Student: The target is a putative Jannaschia surface protein with fasciclin (FAS1) repeats: MTLKALGAELCLATPTSAASLAELVRADARLSLLAAALDAAGLTGTIAQEGRFTVYAPTDDAFAALRPGLFEALLAAENRAQLTELLRYHLDDRVLTTRDLPNRVIRVQTLLDKSRICLERRGDGMVVIDANGGMAQVTEADIRADNGVLHVIDRVLVPGGIPVCEDLAD

The starting binder is a nanobody, numbered sequentially along its chain: EVQLQESGGGLVQAGGSLRLSCAASGSVSSTDIMGWYRQAPGKQREVVAVIIFGGLLLYVDSVKGRFTISRDNAKNTVYLQMNSLKPEDTAVYYCNVAKDLQADSAEWGKGTLVTVSS

Folding the sequences together gives this model.
Amino acid sequence: MTLKALGAELCLATPTSAASLAELVRADARLSLLAAALDAAGLTGTIAQEGRFTVYAPTDDAFAALRPGLFEALLAAENRAQLTELLRYHLDDRVLTTRDLPNRVIRVQTLLDKSRICLERRGDGMVVIDANGGMAQVTEADIRADNGVLHVIDRVLVPGGIPVCEDLAD
Amino acid sequence: EVQLQESGGGLVQAGGSLRLSCAASGSVSSTDIMGWYRQAPGKQREVVAVIIFGGLLLYVDSVKGRFTISRDNAKNTVYLQMNSLKPEDTAVYYCNVAKDLQADSAEWGKGTLVTVSS
């Protein structure tokens, strides 16, 4: 055994990776409700595993803006399926950074089956547009993890049909 | 603008049933989020049931298995079937419609009183 020197405590390879998306969400004080929701839905392991993911992360303020009692109802065990679908709508199994965005609106898939969001560059910023035309501003983009990228958003995304992104301009 | 009209409230004995209706007029889409809230005397308005994500149903724990929300898109009407009613279900029931889950985007009805006697 090459570890015969373990009497000298241990031999470790140096880590080559940063924190996972799960670790970043848990560590960010703005994202405590998202962390709790992911745990309740059983999705924390999904964004902890090796892979390539994007997380659109609503802040605690974004959850606080929901209709009264709605977030508490979503956390109830009986509503876990609905919570899971809501949270999967905020996830993508690809890495999508702001540098990956063309200078036009694009429609991309999420981890919620048959769902889409639209991504639009707006000046130096970016918005995420949900199936119902709700616009979430990305307040901090491109936070890197070892398994993907985190974008902090100011609004909870609402699933629905496939969005018509072109109809959101006046 | 959306206008909401609730009906079907009334007095019922514990264990009984009521069916609430909420007719929406104006610009209402089949993808709009519709729901029922209630407010008991001295309490804050609380969620009862919501149709979200184009048909997914969300219920507060205290009514699960007893209440059923449904929607007739052709009539722009949402219903709340309330079975096995308890005195603690006594409240004014409000219907709402919204484009999203945010508090400030919802349109509310005037409410219908449900009284459950013991």

Where do they meet?

Tutor: The site combines nonpolar target residues, including L70, L74, L86 and V158, with charged ones such as R67, E85 and R155. The binder's CDR2 lies against Q82, E85 and L86, while CDR3 pairs backbones with the target around A65 and R67. Every structure and outcome here is a computed prediction, with no binding measurements behind it.

Student: The baseline is the best design so far, and all mutations are in the binder. How would you sum up L101->I?

Tutor: Decline, predicted to be large. In CDR3, L101 pairs its backbone with target R67 and rests against L70 and V158. The mutant cannot be placed reliably. Isoleucine branches nearer the backbone, which may spoil that fit.

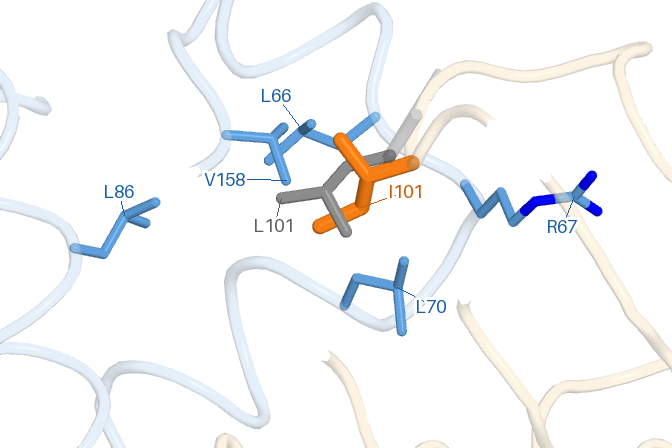
L101->I near target R67, L70 and V158, with the old side chain gray, the new one orange and target residues blue. Only one of the repeated predictions is pictured each time, with dashes for its possible hydrogen bonds; the discussion ignores those that don't recur across predictions.

Student: What's the binding outcome of L101->A?

Tutor: A large predicted reduction, again without a dependable binding geometry. Alanine is presumably too short to cover target L70 and V158 as leucine does.

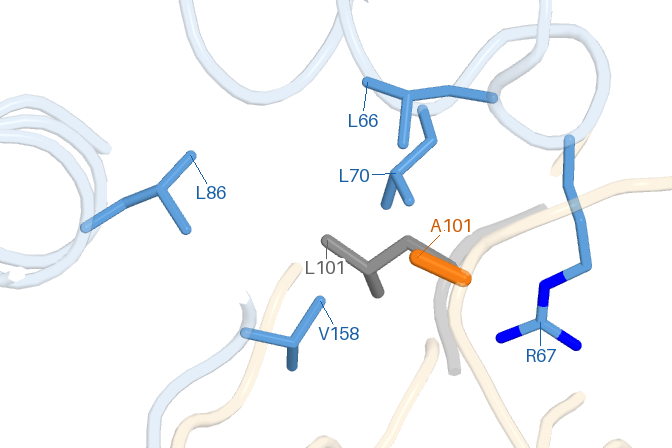
L101->A near target L70, L86 and V158.

Student: Would F53->Y + D100->E compromise the binder's hold?

Tutor: Yes, the predicted hold is far weaker. F53 in CDR2 lies on target L86, V158 and P159, and D100 in CDR3 forms a salt bridge with target R155. The mutant's placement is uncertain, and this trial cannot separate the added hydroxyl from the longer acid.

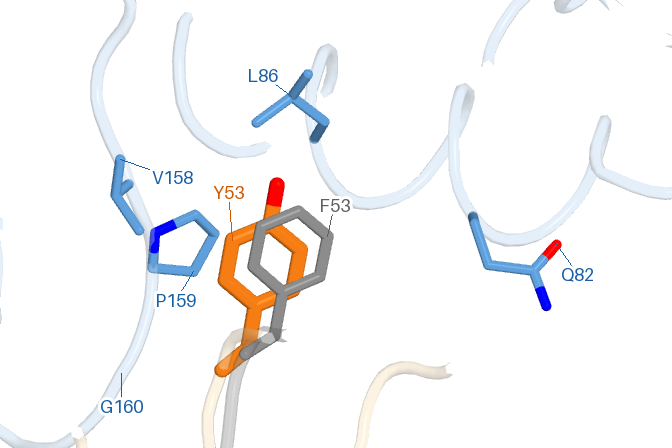
F53->Y near target L86, V158 and P159.

Student: Does A103->I raise binding?

Tutor: It doesn't; it lowers predicted binding. A103 in CDR3 pairs backbones with target A65 and touches R67. No trustworthy arrangement emerges with isoleucine, whose early branch might crowd that pairing.

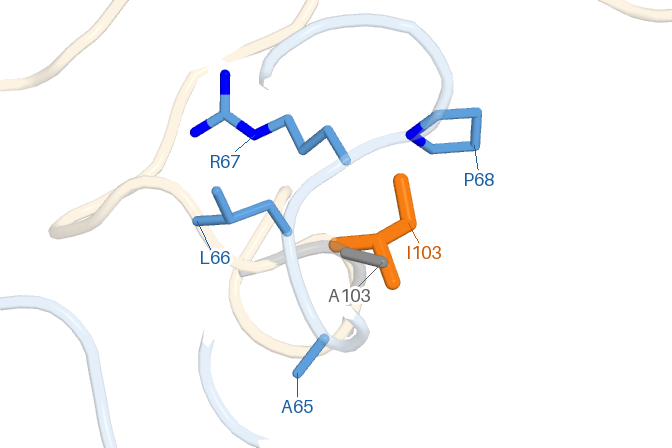
A103->I near target A65 and R67.

Student: True or false: L58->V + D100->G would outperform the baseline.

Tutor: False, they roughly tie in the prediction. CDR2 position 58 shifts from target L70 and L74 to A73, N79 and Q82. Glycine loses the bridge to target R155 but keeps the backbone bond to R67. New hydrogen bonds from binder K99 and Q102 may compensate. The baseline stays.

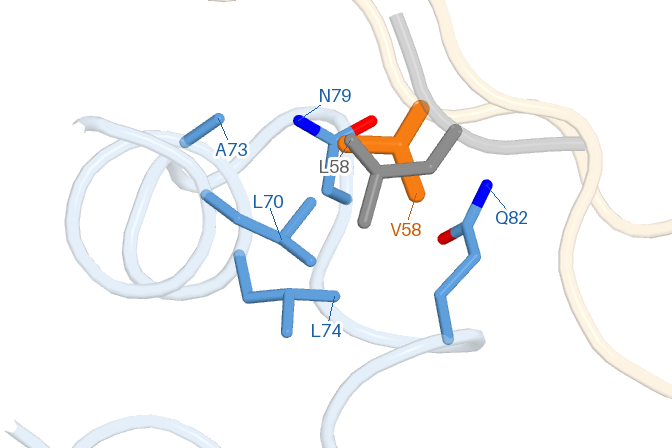
L58->V near target L70, A73, L74, N79 and Q82.

Student: Is Q102->L worse than the baseline?

Tutor: Yes, it is predicted to be worse. Q102 in CDR3 lies against target A65 and R155, and the mutant has no clear docking position. Leucine's side chain cannot hydrogen-bond, so it may suit that arginine poorly.

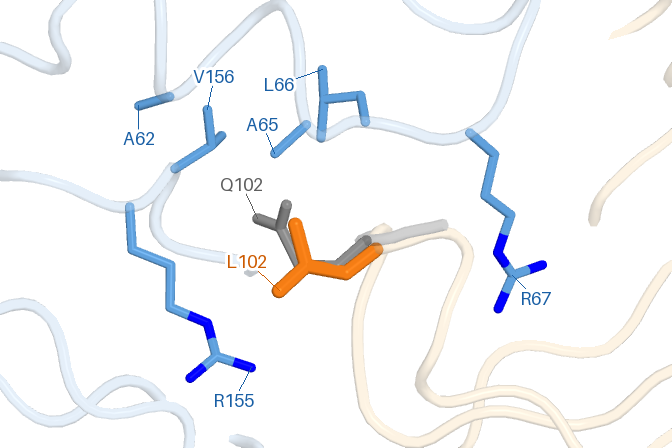
Q102->L near target A65 and R155.

Student: Give me a word for the effect of L56->R.

Tutor: Improvement, predicted to be large. L56 in CDR2 merely touches target E85. Arginine keeps that contact, reaches Q82 and forms a salt bridge with E85, the likely source of the gain. This becomes the baseline.

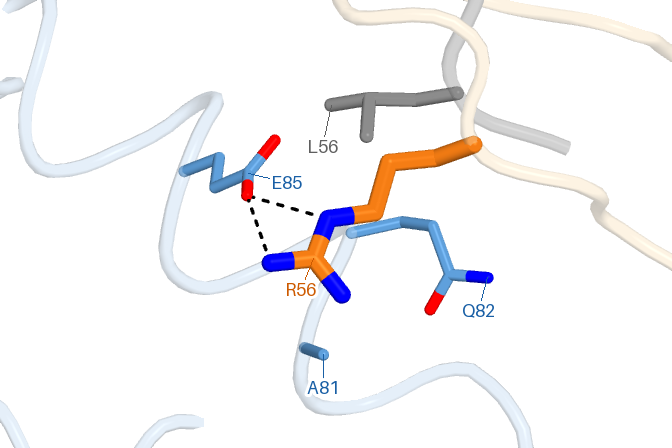
L56->R near target Q82 and E85.

Student: What comes of Q102->H + S105->T?

Tutor: A predicted improvement, so both carry forward. Histidine keeps glutamine's backbone bond to target R67, adds contact with L66, and hydrogen-bonds to R155 and the backbone of V156. T105, also in CDR3, only grazes the target, like the serine. The contacts point toward histidine, but neither mutation is isolated.

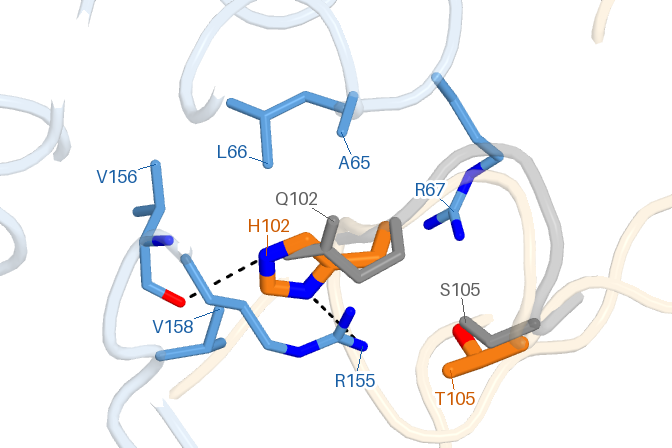
Q102->H + S105->T near target L66, R67, R155 and V156.

Student: Would R56->Y loosen the hold?

Tutor: Yes, the prediction has it loosening greatly. Tyrosine still lies against target Q82 and E85, but the salt bridge disappears. With leucine also inferior, charge seems to matter more here than bulk.

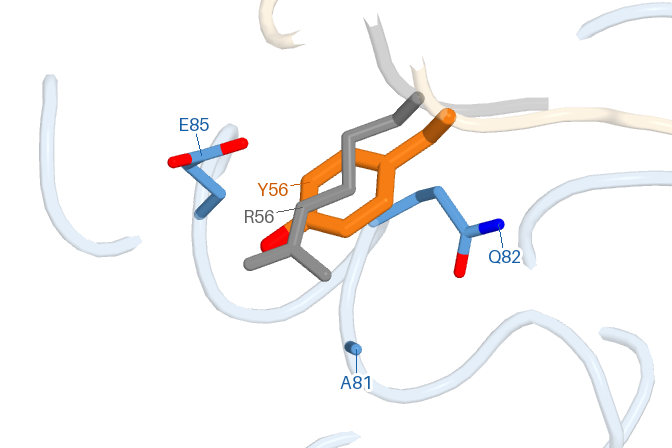
R56->Y near target Q82 and E85.

Student: Say whether I33->E raises binding.

Tutor: It does, in the prediction. I33 in CDR1 only brushes target R67, whereas glutamate forms a salt bridge with it. That probably outweighs the contacts binder Y37 loses with the same arginine. E33 joins the baseline.

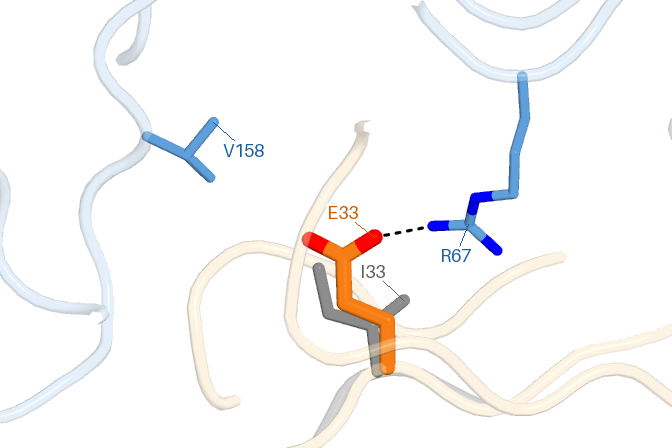
I33->E near target R67 and V158.

Student: True or false: F53->I would beat the baseline.

Tutor: False, it is expected to fall far short. Phenylalanine spans target Q82, L86, V158 and P159, while isoleucine skims the edge around P159. Binder L57 also loses its backbone bond to target Q82. Filling this patch seems to take a broad ring.

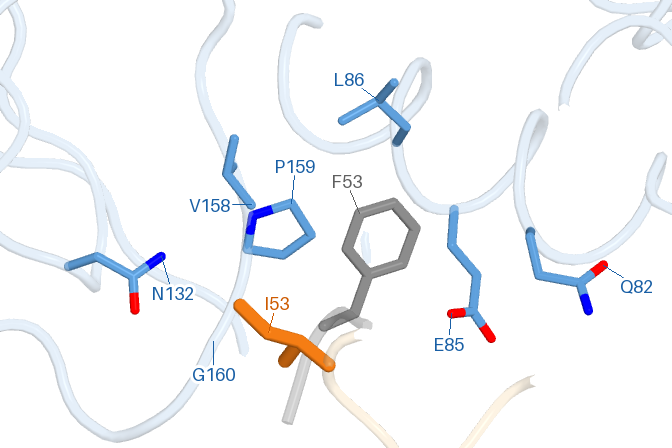
F53->I near target Q82, L86, V158 and P159.

Student: Does L101->R bind worse than the baseline?

Tutor: Yes, far worse by prediction. Arginine keeps the backbone bonds to target R67 and contact with L66, L70 and V158, but loses L86. Placing a charge in that greasy pocket is probably costly.

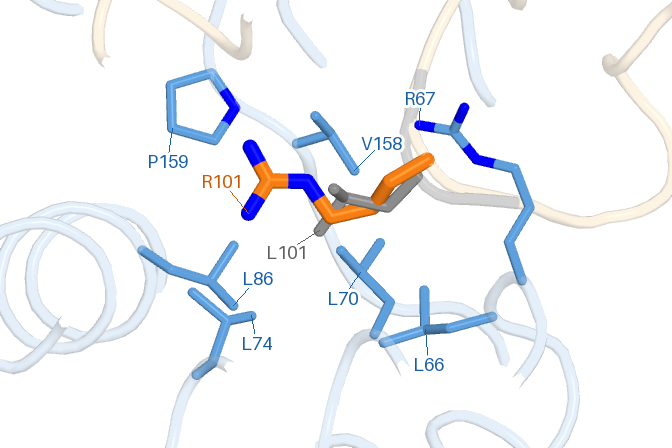
L101->R near target L66, L70, L86 and V158.

Student: A verdict on I52->P + L57->F?

Tutor: Decline, and a steep one in the prediction. In CDR2, I52 touches target Q82 and the L57 backbone hydrogen-bonds to it. Neither replacement keeps a stable contact. Proline could distort the loop, but either mutation may be responsible.

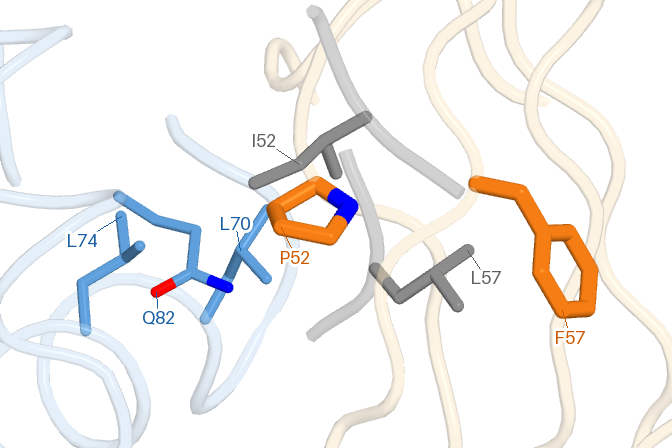
I52->P + L57->F near target L70, L74 and Q82.

Student: What's the outcome of N96->Y + H102->E?

Tutor: A predicted reduction. At the base of CDR3, tyrosine replaces a hydrogen bond to target R67 with simple contact. Glutamate gains a salt bridge to target R155 but gives up histidine's contacts with L66 and V156. The bridge apparently cannot cover the combined losses.

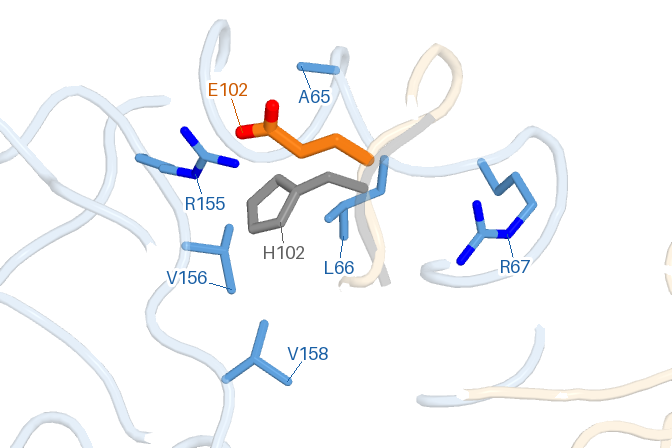
H102->E near target L66, R155 and V156.

Student: Would R56->L + H102->Q weaken the hold?

Tutor: Yes, severely, as modelled. Both restore starting residues. Leucine forfeits the bridge to target E85, while glutamine keeps the bond to the V156 backbone but loses L66 and the hydrogen bond to R155. The earlier trials suggest that position 56 accounts for much of this.

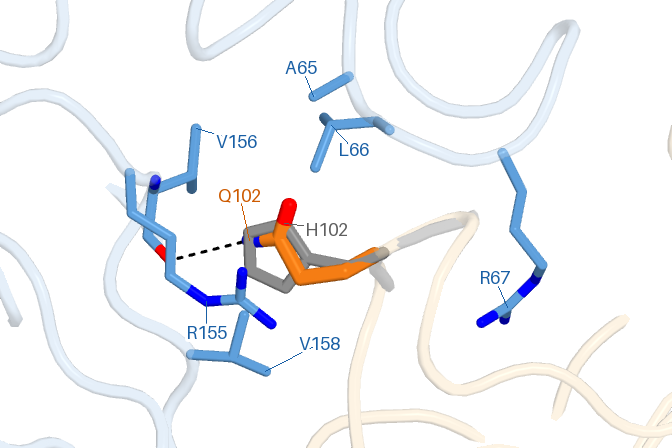
H102->Q near target L66, R155 and V156.

Student: Does F53->E + L58->V raise binding?

Tutor: It doesn't; predicted binding falls sharply. Glutamate leaves the ring's largely nonpolar patch and touches only target G160. Valine just grazes target A73 and L74, where leucine sits firmly. Losing the ring is a plausible cause, though the mutations come together.

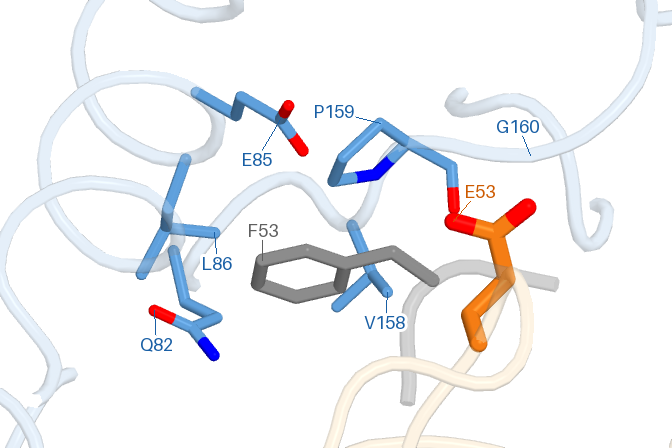
F53->E near target L86, V158, P159 and G160.

Student: True or false: F53->Y alone would outperform the baseline.

Tutor: False, the prediction is about even, so F53 stays. Tyrosine keeps the ring's contacts, touches target E85 and hydrogen-bonds to the Q82 backbone, for no clear gain. This casts suspicion on D100->E in the earlier pair, although the baseline has since changed.

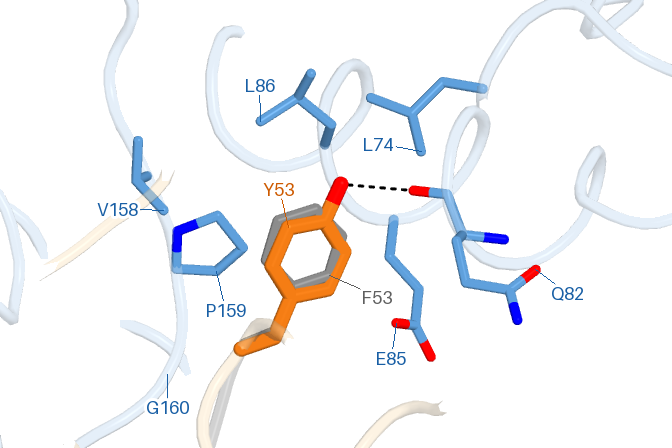
F53->Y near target Q82, E85, L86, V158 and P159.

Student: Is A103->Q worse than the baseline?

Tutor: No, it is predicted to be about equivalent, and A103 stays. Glutamine preserves the backbone pairing with target A65 and adds contact with P68. Isoleucine's trouble may therefore be shape more than size, though it was tried on an earlier baseline.

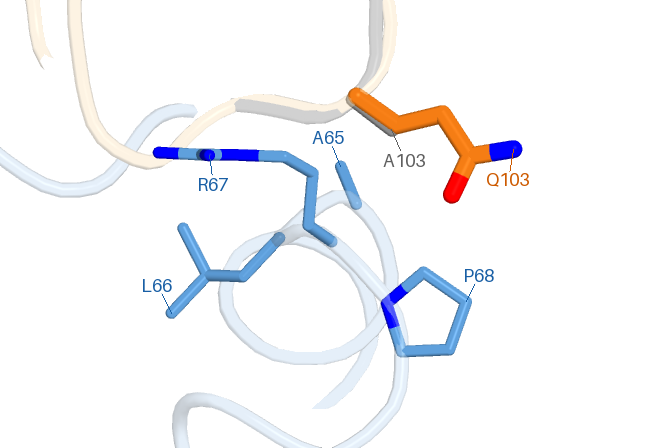
A103->Q near target A65, R67 and P68.

Student: Which design is best overall?

Tutor: The one with I33->E + L56->R + Q102->H + S105->T. It has a confidently modelled interface and is predicted to bind far better than the start: EVQLQESGGGLVQAGGSLRLSCAASGSVSSTDEMGWYRQAPGKQREVVAVIIFGGRLLYVDSVKGRFTISRDNAKNTVYLQMNSLKPEDTAVYYCNVAKDLHADTAEWGKGTLVTVSS

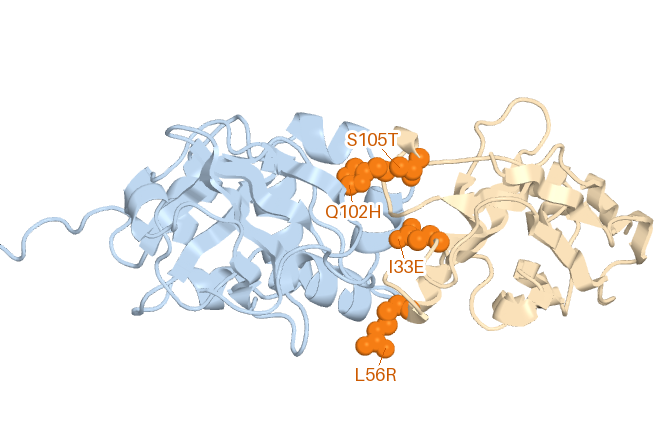
The final complex, with the target pale blue, the binder pale orange and side chains that differ from the start as orange spheres.

Student: So what does this target want from a binder?

Tutor: The predictions favor nonpolar contacts flanked by complementary charges. Binder position 101 does best with leucine in the pocket of target L66, L70, L86 and V158, and position 53 with an aromatic ring over L86, V158 and P159. Binder R56 pairs with target E85, and binder E33 with target R67. Histidine is favored at 102 beside target R155 and V156, though that gain comes together with T105.

They also favor preserving the backbone bonds from binder 101 and 103 to target R67 and A65, and from binder 57 to target Q82. They argue against shrinking, reshaping or charging L101, removing the ring at 53 or the positive charge at 56, and placing leucine at 102 or isoleucine at 103.